# Side-chain swaps in a nanobody against a MafI family immunity protein

The target is a MafI family immunity protein from *Campylobacter concisus*.

Target sequence: MIKKDNNLEFIHSILSKLLNNYEEKFTNLKMSDFIKNEMINMDYGEYGVVLEDLCVQLYEYDIKVSVEDFEMIKEAAKIIGINKDVYDFLRLV

Starting nanobody, numbered sequentially along the chain: QLQLVESGGGLVQAGGSMRLSCAASRNIENFVVGWHRQAPGKQRELVAKISRIGIKYADSVKGRFTISRDNTKNTVYLQMNSLKVEDTAVYYCAALDRYRATFYWGQGTQVTVSS

Co-folded model of the target and the binder:
Amino acid sequence: MIKKDNNLEFIHSILSKLLNNYEEKFTNLKMSDFIKNEMINMDYGEYGVVLEDLCVQLYEYDIKVSVEDFEMIKEAAKIIGINKDVYDFLRLV
Amino acid sequence: QLQLVESGGGLVQAGGSMRLSCAASRNIENFVVGWHRQAPGKQRELVAKISRIGIKYADSVKGRFTISRDNTKNTVYLQMNSLKVEDTAVYYCAALDRYRATFYWGQGTQVTVSS
């Protein structure tokens, strides 16, 4: 119970940082609604959805992902229980 | 759930041309589709892709390669012209289901460019 609650706070922190890291890029692509909608998903604890949606958009729009951000994505996915097929392709851009 | 099968690879002389095909097991009209390649001892890299926002090419292939697709045949193509020895690699078809956030790979086809 306590360990699980710490994981959720950690996941929330990582995903919030990732969304913040890319917010300007998505705003410049006229996709501020995407960021807004993912913040709503965060409020409902839909962390898997947030991570999946982020990875899809990063790939589709050719947004380069730093090694640092990639490791954060990988760590969050591991804790959430998301298969690496959701994010591993990001290392290829 | 989705299978991708590449064909058209083989041996070609430098300066030559080759067309790769990727047959998908079902409709992929709404997928992000593309080609990646992996040369010996190197990491797999994007070559070209088609998404709803347009077509992207790696800088190393711009002007020489053309990606296209035929949605009625569930097929993605890579036309490769002015081939160079450094284009030698295993070429992989790739498709991202934007809705399910699921990335699919083909088994790859070898392209060998000889001088």
């Amino acid at each position: 119970m306590i360990k699980k609650d710490n994981n959720l706070e950690f996941i929330h922190s990582i995903l919030s940082k990732l969304l913040n890291n890319y917010e300007e890029k998505f705003t410049n692509l006229k996709m501020s609604d995407f960021i807004k909608n993912e913040m709503i998903n965060m409020d409902y604890g839909e962390y898997g959805v947030v991570l999946e949606d982020l990875c899809v958009q990063l790939y589709e729009y050719d947004i380069k992902v730093s090694v640092e951000d990639f490791e954060m994505i990988k760590e969050a996915a591991k804790i959430i229980g998301i298969n690496k097929d959701v994010y591993d392709f990001l290392r290829l851009v | 759930q989705l299978q991708l099968v590449e064909s058209g690879g083989g041996l070609v002389q430098a300066g030559g041309s080759m067309r790769l095909s990727c047959a998908a097991s079902r409709n992929i009209e709404n997928f992000v589709v593309g080609w990646h390649r992996q040369a010996p001892g190197k990491q797999r890299e994007l070559v070209a892709k088609i998404s709803r926002i347009g077509i992207k090419y790696a800088d190393s292939v711009k002007g020489r390669f053309t990606i296209s697709r035929d949605n009625t045949k569930n097929t993605v193509y890579l036309q490769m012209n002015s081939l160079k020895v450094e284009d030698t690699a295993v070429y992989y078809c790739a498709a991202l289901d934007r809705y399910r956030a699921t990335f699919y790979w083909g088994q790859g086809t070898q392209v060998t460019v000889s001088s």

All structures and effects on binding described here come from computation rather than experiment.

## 1. V32→I

The first swap, V32→I in the binder's CDR1, strengthens the modelled interaction. Valine and isoleucine both rest against target Y59 and E60, so the extra carbon probably fills the same space more snugly. Elsewhere, binder K56 gains a salt bridge to target D62. This candidate becomes the running best.

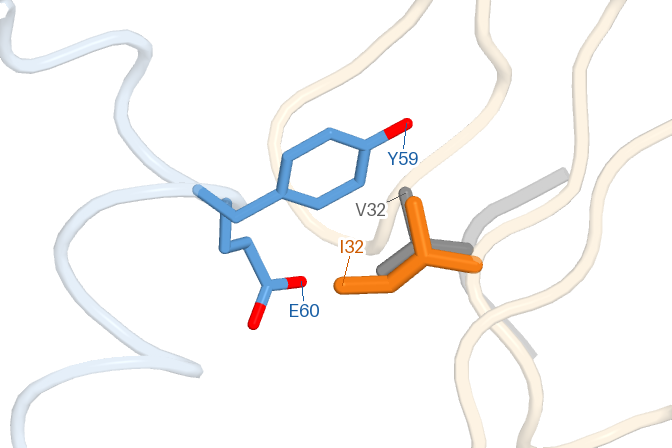
V32→I beside target Y59 and E60, with the old side chain in gray, the new one in orange and target residues in blue. Here and below, any dashes link polar atoms that lie close in one sampled model; a bond that most other predictions lack is treated as absent in the text.

## 2. F103→L

With F103→L in CDR3, the modelled interaction gets weaker. The phenylalanine spans target Y59, F89 and L92, whereas leucine reaches only F89. Leucine is still hydrophobic, but it seems to lack the broad, flat surface needed to cover this largely aromatic patch. The binder keeps F103.

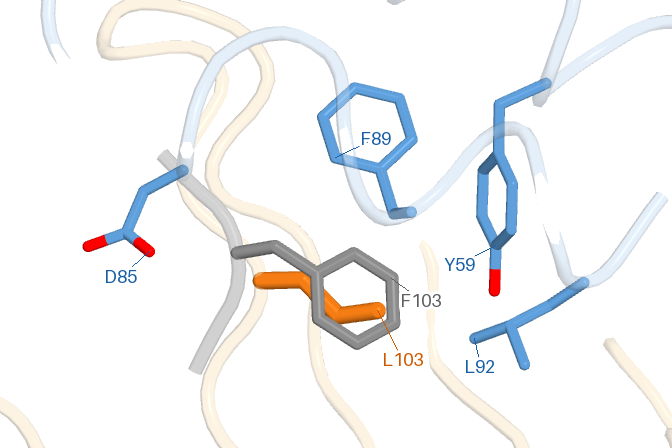
F103→L with target Y59, D85, F89 and L92.

## 3. I53→E

The CDR2 swap I53→E weakens the modelled interaction. Glutamate lies against target Y61 just as isoleucine does, and binder S51 even gains a hydrogen bond to the backbone of target E60. The likely cost is chemical: a carboxylate is a poor partner for an aromatic ring, especially one flanked by the target's acidic E60 and D62. Isoleucine stays.

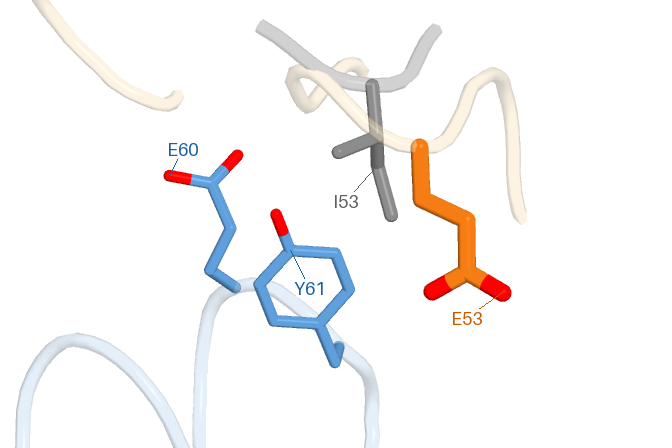
I53→E next to target E60 and Y61.

## 4. L96→H

The modelled interaction becomes much weaker after L96→H in CDR3. Leucine sits among target V56, Y59 and F89, a hydrophobic cluster that a rigid, polar imidazole may fit poorly. The candidate cannot be placed reliably on the target, so there are no new contacts against which to check this idea. The swap is dropped.

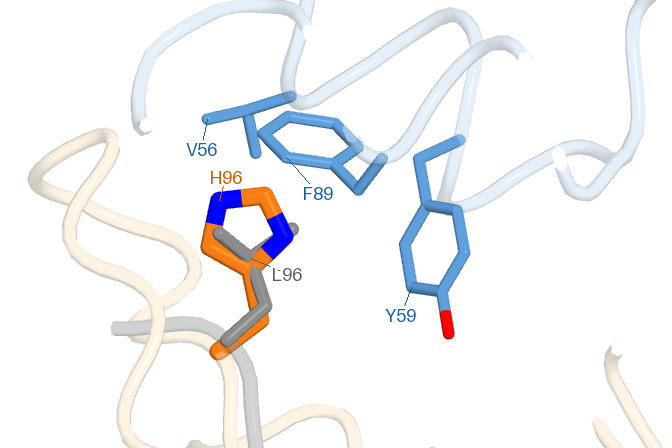
L96→H with target V56, Y59 and F89.

## 5. F103→Y

Adding a hydroxyl through F103→Y greatly weakens the modelled interaction. The ring leaves target Y59, F89 and L92 for D85, and the whole binder shifts. Binder L46 now meets target L92 while binder H36 loses it. The backbone hydrogen bond from binder R52 to target E60 disappears, as does the salt bridge from binder K56 to target D62. The hydrophobic patch apparently cannot accommodate the longer, polar-tipped ring, and phenylalanine is retained.

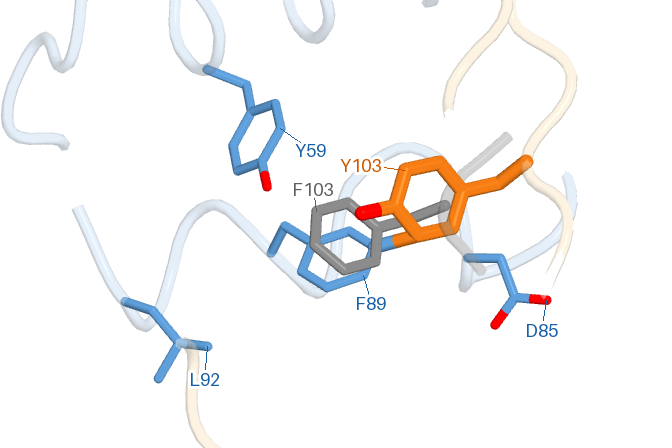
F103→Y with target Y59, D85, F89 and L92.

## 6. R100→L

R100→L in CDR3 leaves the modelled interaction about the same. Arginine only grazes target E52, and leucine finds no lasting partner, so its hydrophobic surface probably goes unused. Binder R98 also loses its contact with target V56, at no evident cost. The running best is unchanged.

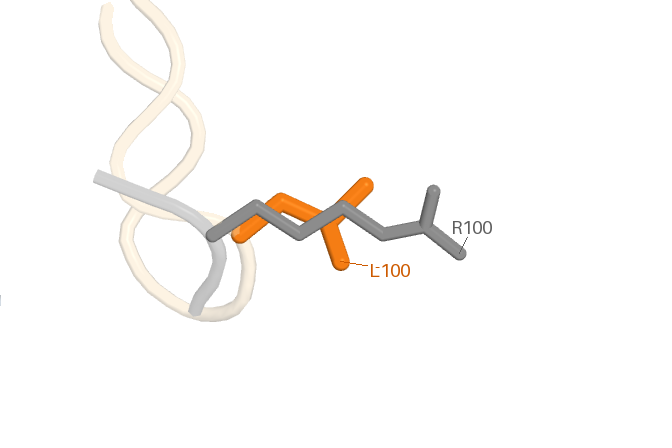
R100→L, with no target residue near enough to be drawn.

## 7. A101→G

Removing a methyl group from CDR3 with A101→G makes no clear difference to the modelled interaction. Alanine lies against target E52 and V86, while glycine only brushes V56, D85 and V86. Either the methyl contributes little here, or glycine's greater backbone freedom offsets its loss. This candidate is not carried forward.

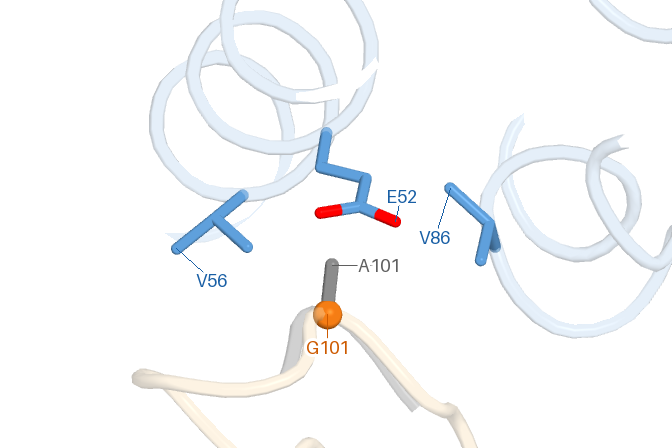
A101→G near target E52, V56 and V86.

## 8. Y99→E

The modelled interaction holds steady with Y99→E. Neither side chain at this CDR3 position keeps a contact with the target, which probably explains why exchanging an aromatic ring for a negative charge matters so little. The running best retains tyrosine.

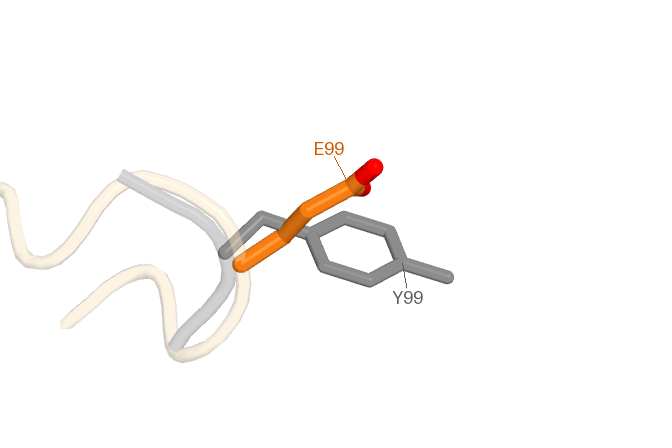
Y99→E, with no target residue close enough to appear.

## 9. R100→S

R100→S gives a stronger modelled interaction. Serine keeps arginine's glancing contact with target E52 and adds an equally light one with V86, hardly enough to explain the gain. Losing the positive charge is unlikely to be the whole reason, because leucine also removes it without benefit. A small, polar residue may simply suit this part of the loop better. The candidate, carrying V32→I/R100→S, becomes the running best.

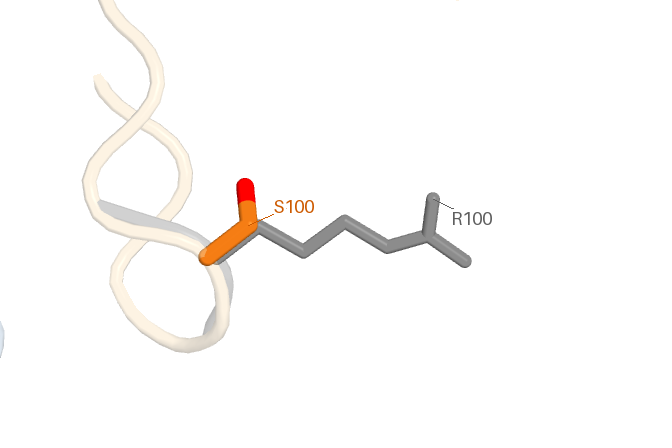
R100→S, with no target residue within drawing range.

## 10. R52→K

After R52→K in CDR2, the modelled interaction is essentially unchanged. Arginine lies along target E60, holding it through a salt bridge and a backbone hydrogen bond, whereas lysine scarcely reaches it. However, binder S51 gains a hydrogen bond to that glutamate and binder I53 settles against it, so the neighbours may make up the loss. Arginine remains.

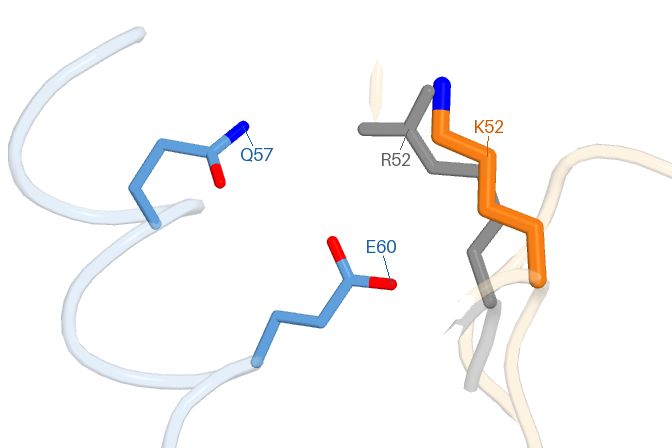
R52→K beside target Q57 and E60.

## 11. R98→G

Deleting a CDR3 side chain with R98→G has little effect on the modelled interaction. Arginine's contact with target V56 fades to a light touch. Around target E60, binder R52 loses its backbone hydrogen bond, while binder S51 gains a hydrogen bond and I53 a close contact. These changes may roughly cancel, and the swap is not kept.

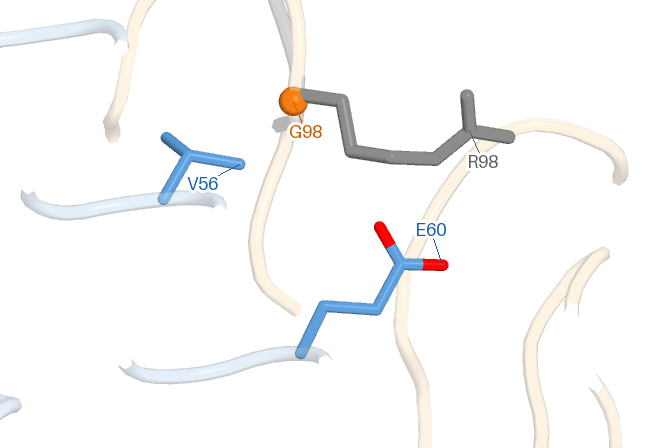
R98→G with target V56 and E60.

## 12. A101→G

Made on the running best that now carries S100, A101→G strengthens the modelled interaction. Alanine's contact with target E52 gives way to faint ones with V56, D85 and V86. Further away, binder H36 moves from target L92 onto Y59 and V93, and binder K49 gains a hydrogen bond to the backbone of target E60. Binder L96 loses target F89, and binder R98 loses target V56.

The same swap is neutral beside binder R100, so its value appears to depend on its neighbour. Serine and glycine together may let the loop relax and the binder seat itself differently. The running best is now V32→I/R100→S/A101→G.

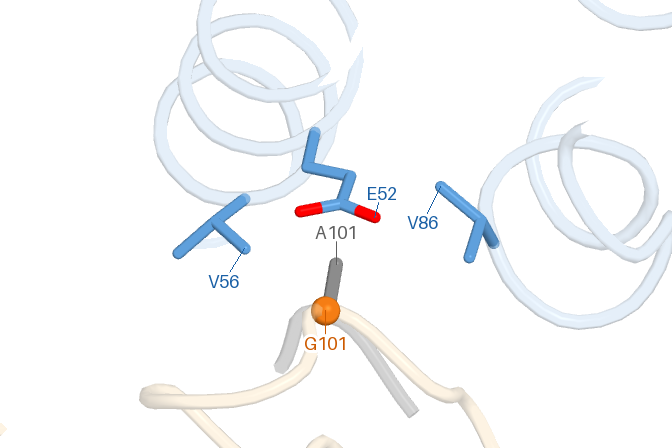
A101→G shown with target E52, V56 and V86.

## 13. L96→Y

A much weaker modelled interaction follows L96→Y. Leucine nestles against target V56 and Y59, but with tyrosine no dependable arrangement of the complex emerges. As with histidine, a rigid ring bearing a polar group probably mismatches this hydrophobic site, and tyrosine's bulk may also crowd it. Leucine stays.

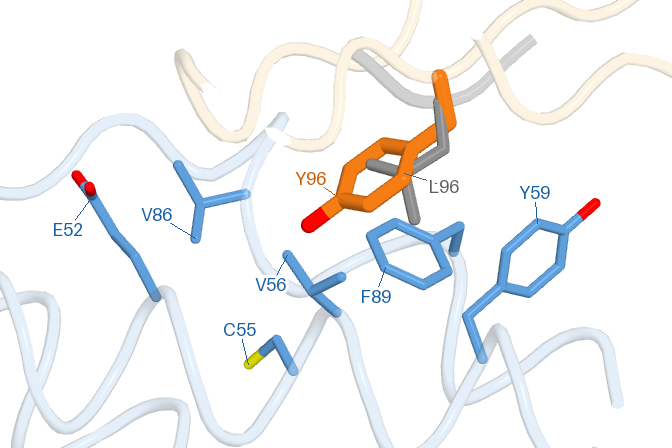
L96→Y among target E52, C55, V56, Y59, V86 and F89.

## 14. I53→V

Although I53→V removes just one carbon, the modelled interaction weakens sharply. Isoleucine touches target E60 and Y61, and valine keeps only Y61. Binder H36 also loses its packing against target Y59 and V93, and binder K49 its hydrogen bond to the target E60 backbone, although binder L96 regains target F89. Taken with the glutamate candidate, this suggests that the position needs both hydrophobicity and reach. The swap is discarded.

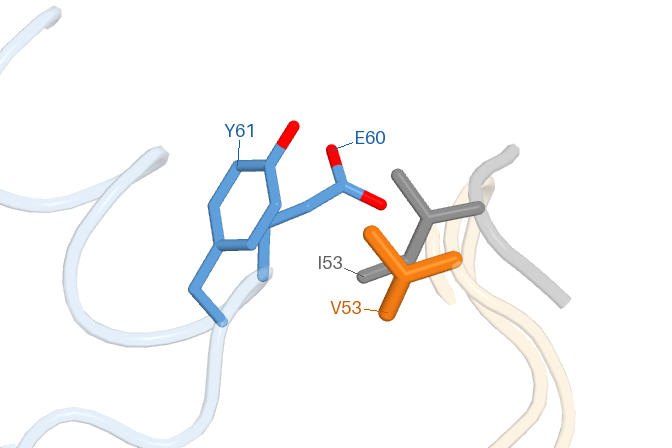
I53→V next to target E60 and Y61.

## 15. S51→H

S51→H in CDR2 makes the modelled interaction far weaker. Serine sits against target E60 and hydrogen bonds to it. Histidine contacts target E60 and Y61 and forms hydrogen bonds to D62 and the E60 backbone. Across the interface, binder H36 and F103 pick up target L92, and binder L96 picks up target F89.

Yet binder H36 loses both its hydrogen bond to target Y59 and its packing against Y59 and V93. The larger side chain may lever the binder out of a better seating, a cost that the added contacts do not repay. Serine is kept.

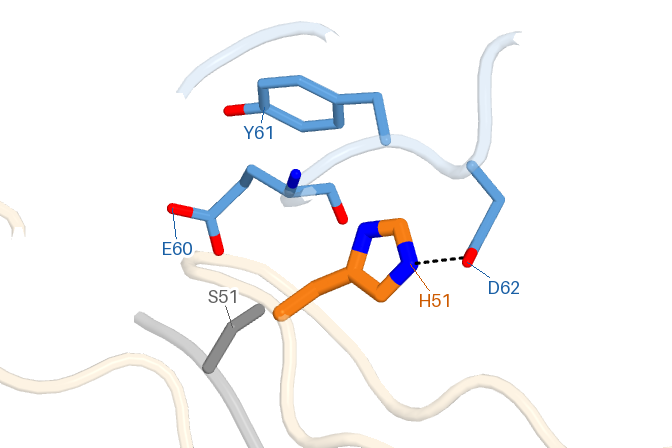
S51→H with target E60, Y61 and D62.

## 16. I32→R

The modelled interaction is greatly weakened by I32→R. Isoleucine fits against target Y59 and E60, while the arginine candidate has no trustworthy placement. A positive charge near a glutamate might look attractive, but this site seems to favor a compact hydrophobic group over a long, charged one. The running best keeps isoleucine.

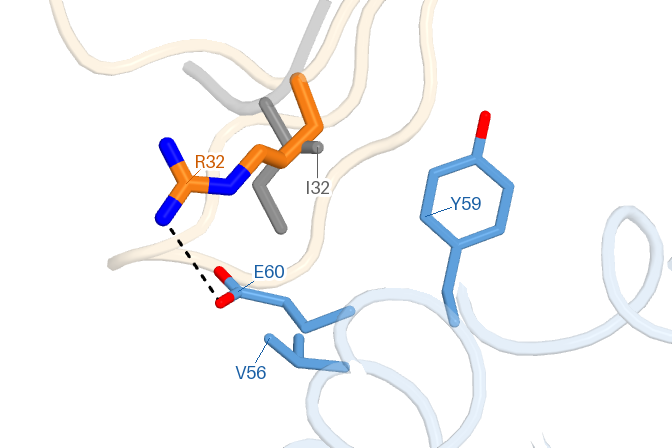
I32→R with target V56, Y59 and E60.

## 17. L96→V

Shortening the side chain with L96→V leaves the modelled interaction much weaker. Valine still meets target Y59 but no longer reaches V56. Binder H36 loses target V93, and target E60 loses both its hydrogen bond with binder S51 and its contact with binder I53. Hydrophobicity alone is apparently insufficient here, and leucine's length and shape seem to matter too. The swap is not adopted.

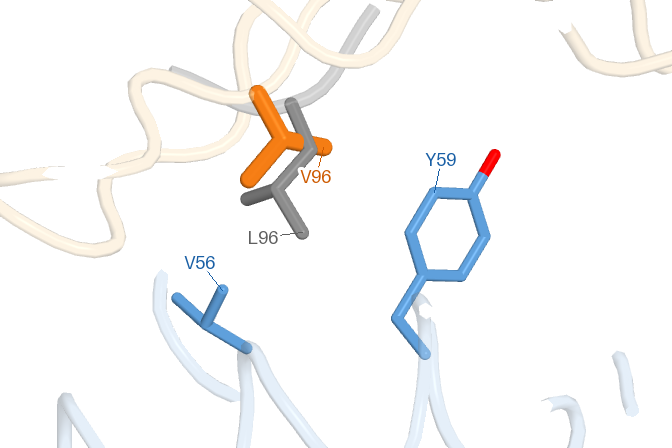
L96→V beside target V56 and Y59.

## What the predictions favor

The best design overall carries V32→I/R100→S/A101→G. Its modelled interaction is much stronger than that of the starting nanobody, and its interface is predicted with confidence.

Final sequence: QLQLVESGGGLVQAGGSMRLSCAASRNIENFIVGWHRQAPGKQRELVAKISRIGIKYADSVKGRFTISRDNTKNTVYLQMNSLKVEDTAVYYCAALDRYSGTFYWGQGTQVTVSS

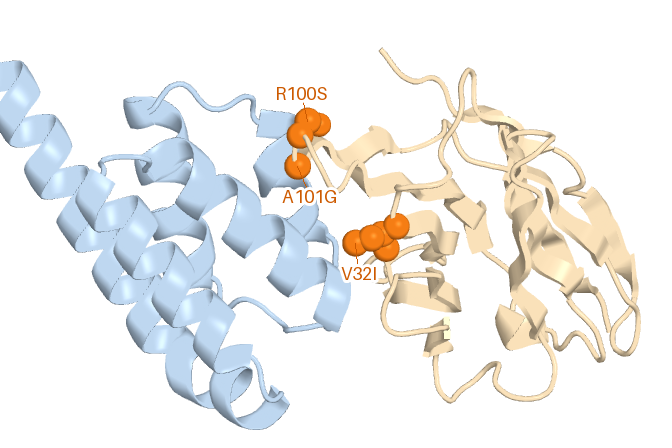
The whole final complex, with the target in pale blue, the binder in pale orange and the changes V32→I/R100→S/A101→G as orange spheres.

The predictions favor closely fitted hydrophobic side chains around target Y59. Binder I32, L96 and F103 all meet this tyrosine, and extend to target E60, V56 and F89 respectively. The framework continues the surface: binder H36 hydrogen bonds to target Y59, binder W105 covers target F89, L92 and V93, and binder R44 rests on target L92, although no swap tests these framework residues.

Along target Y59 to D62, the binder's CDR2 supplies hydrogen bonds from K49 and a small S51, salt bridges from R52 and K56, and hydrophobic reach from I53. In CDR3, the predictions favor serine at 100 and, alongside it, glycine at 101. Binder positions 52, 98 and 99 tolerate the swaps tried without benefiting from them.

The changes to avoid, according to the predictions, are a long charged side chain at binder position 32, a bulky ring at 51, an acidic or shorter residue at 53, a polar ring or shorter chain at 96, and either a smaller aliphatic group or an added hydroxyl at 103. At the core of this interface, even chemically conservative swaps can be costly when they alter size or shape.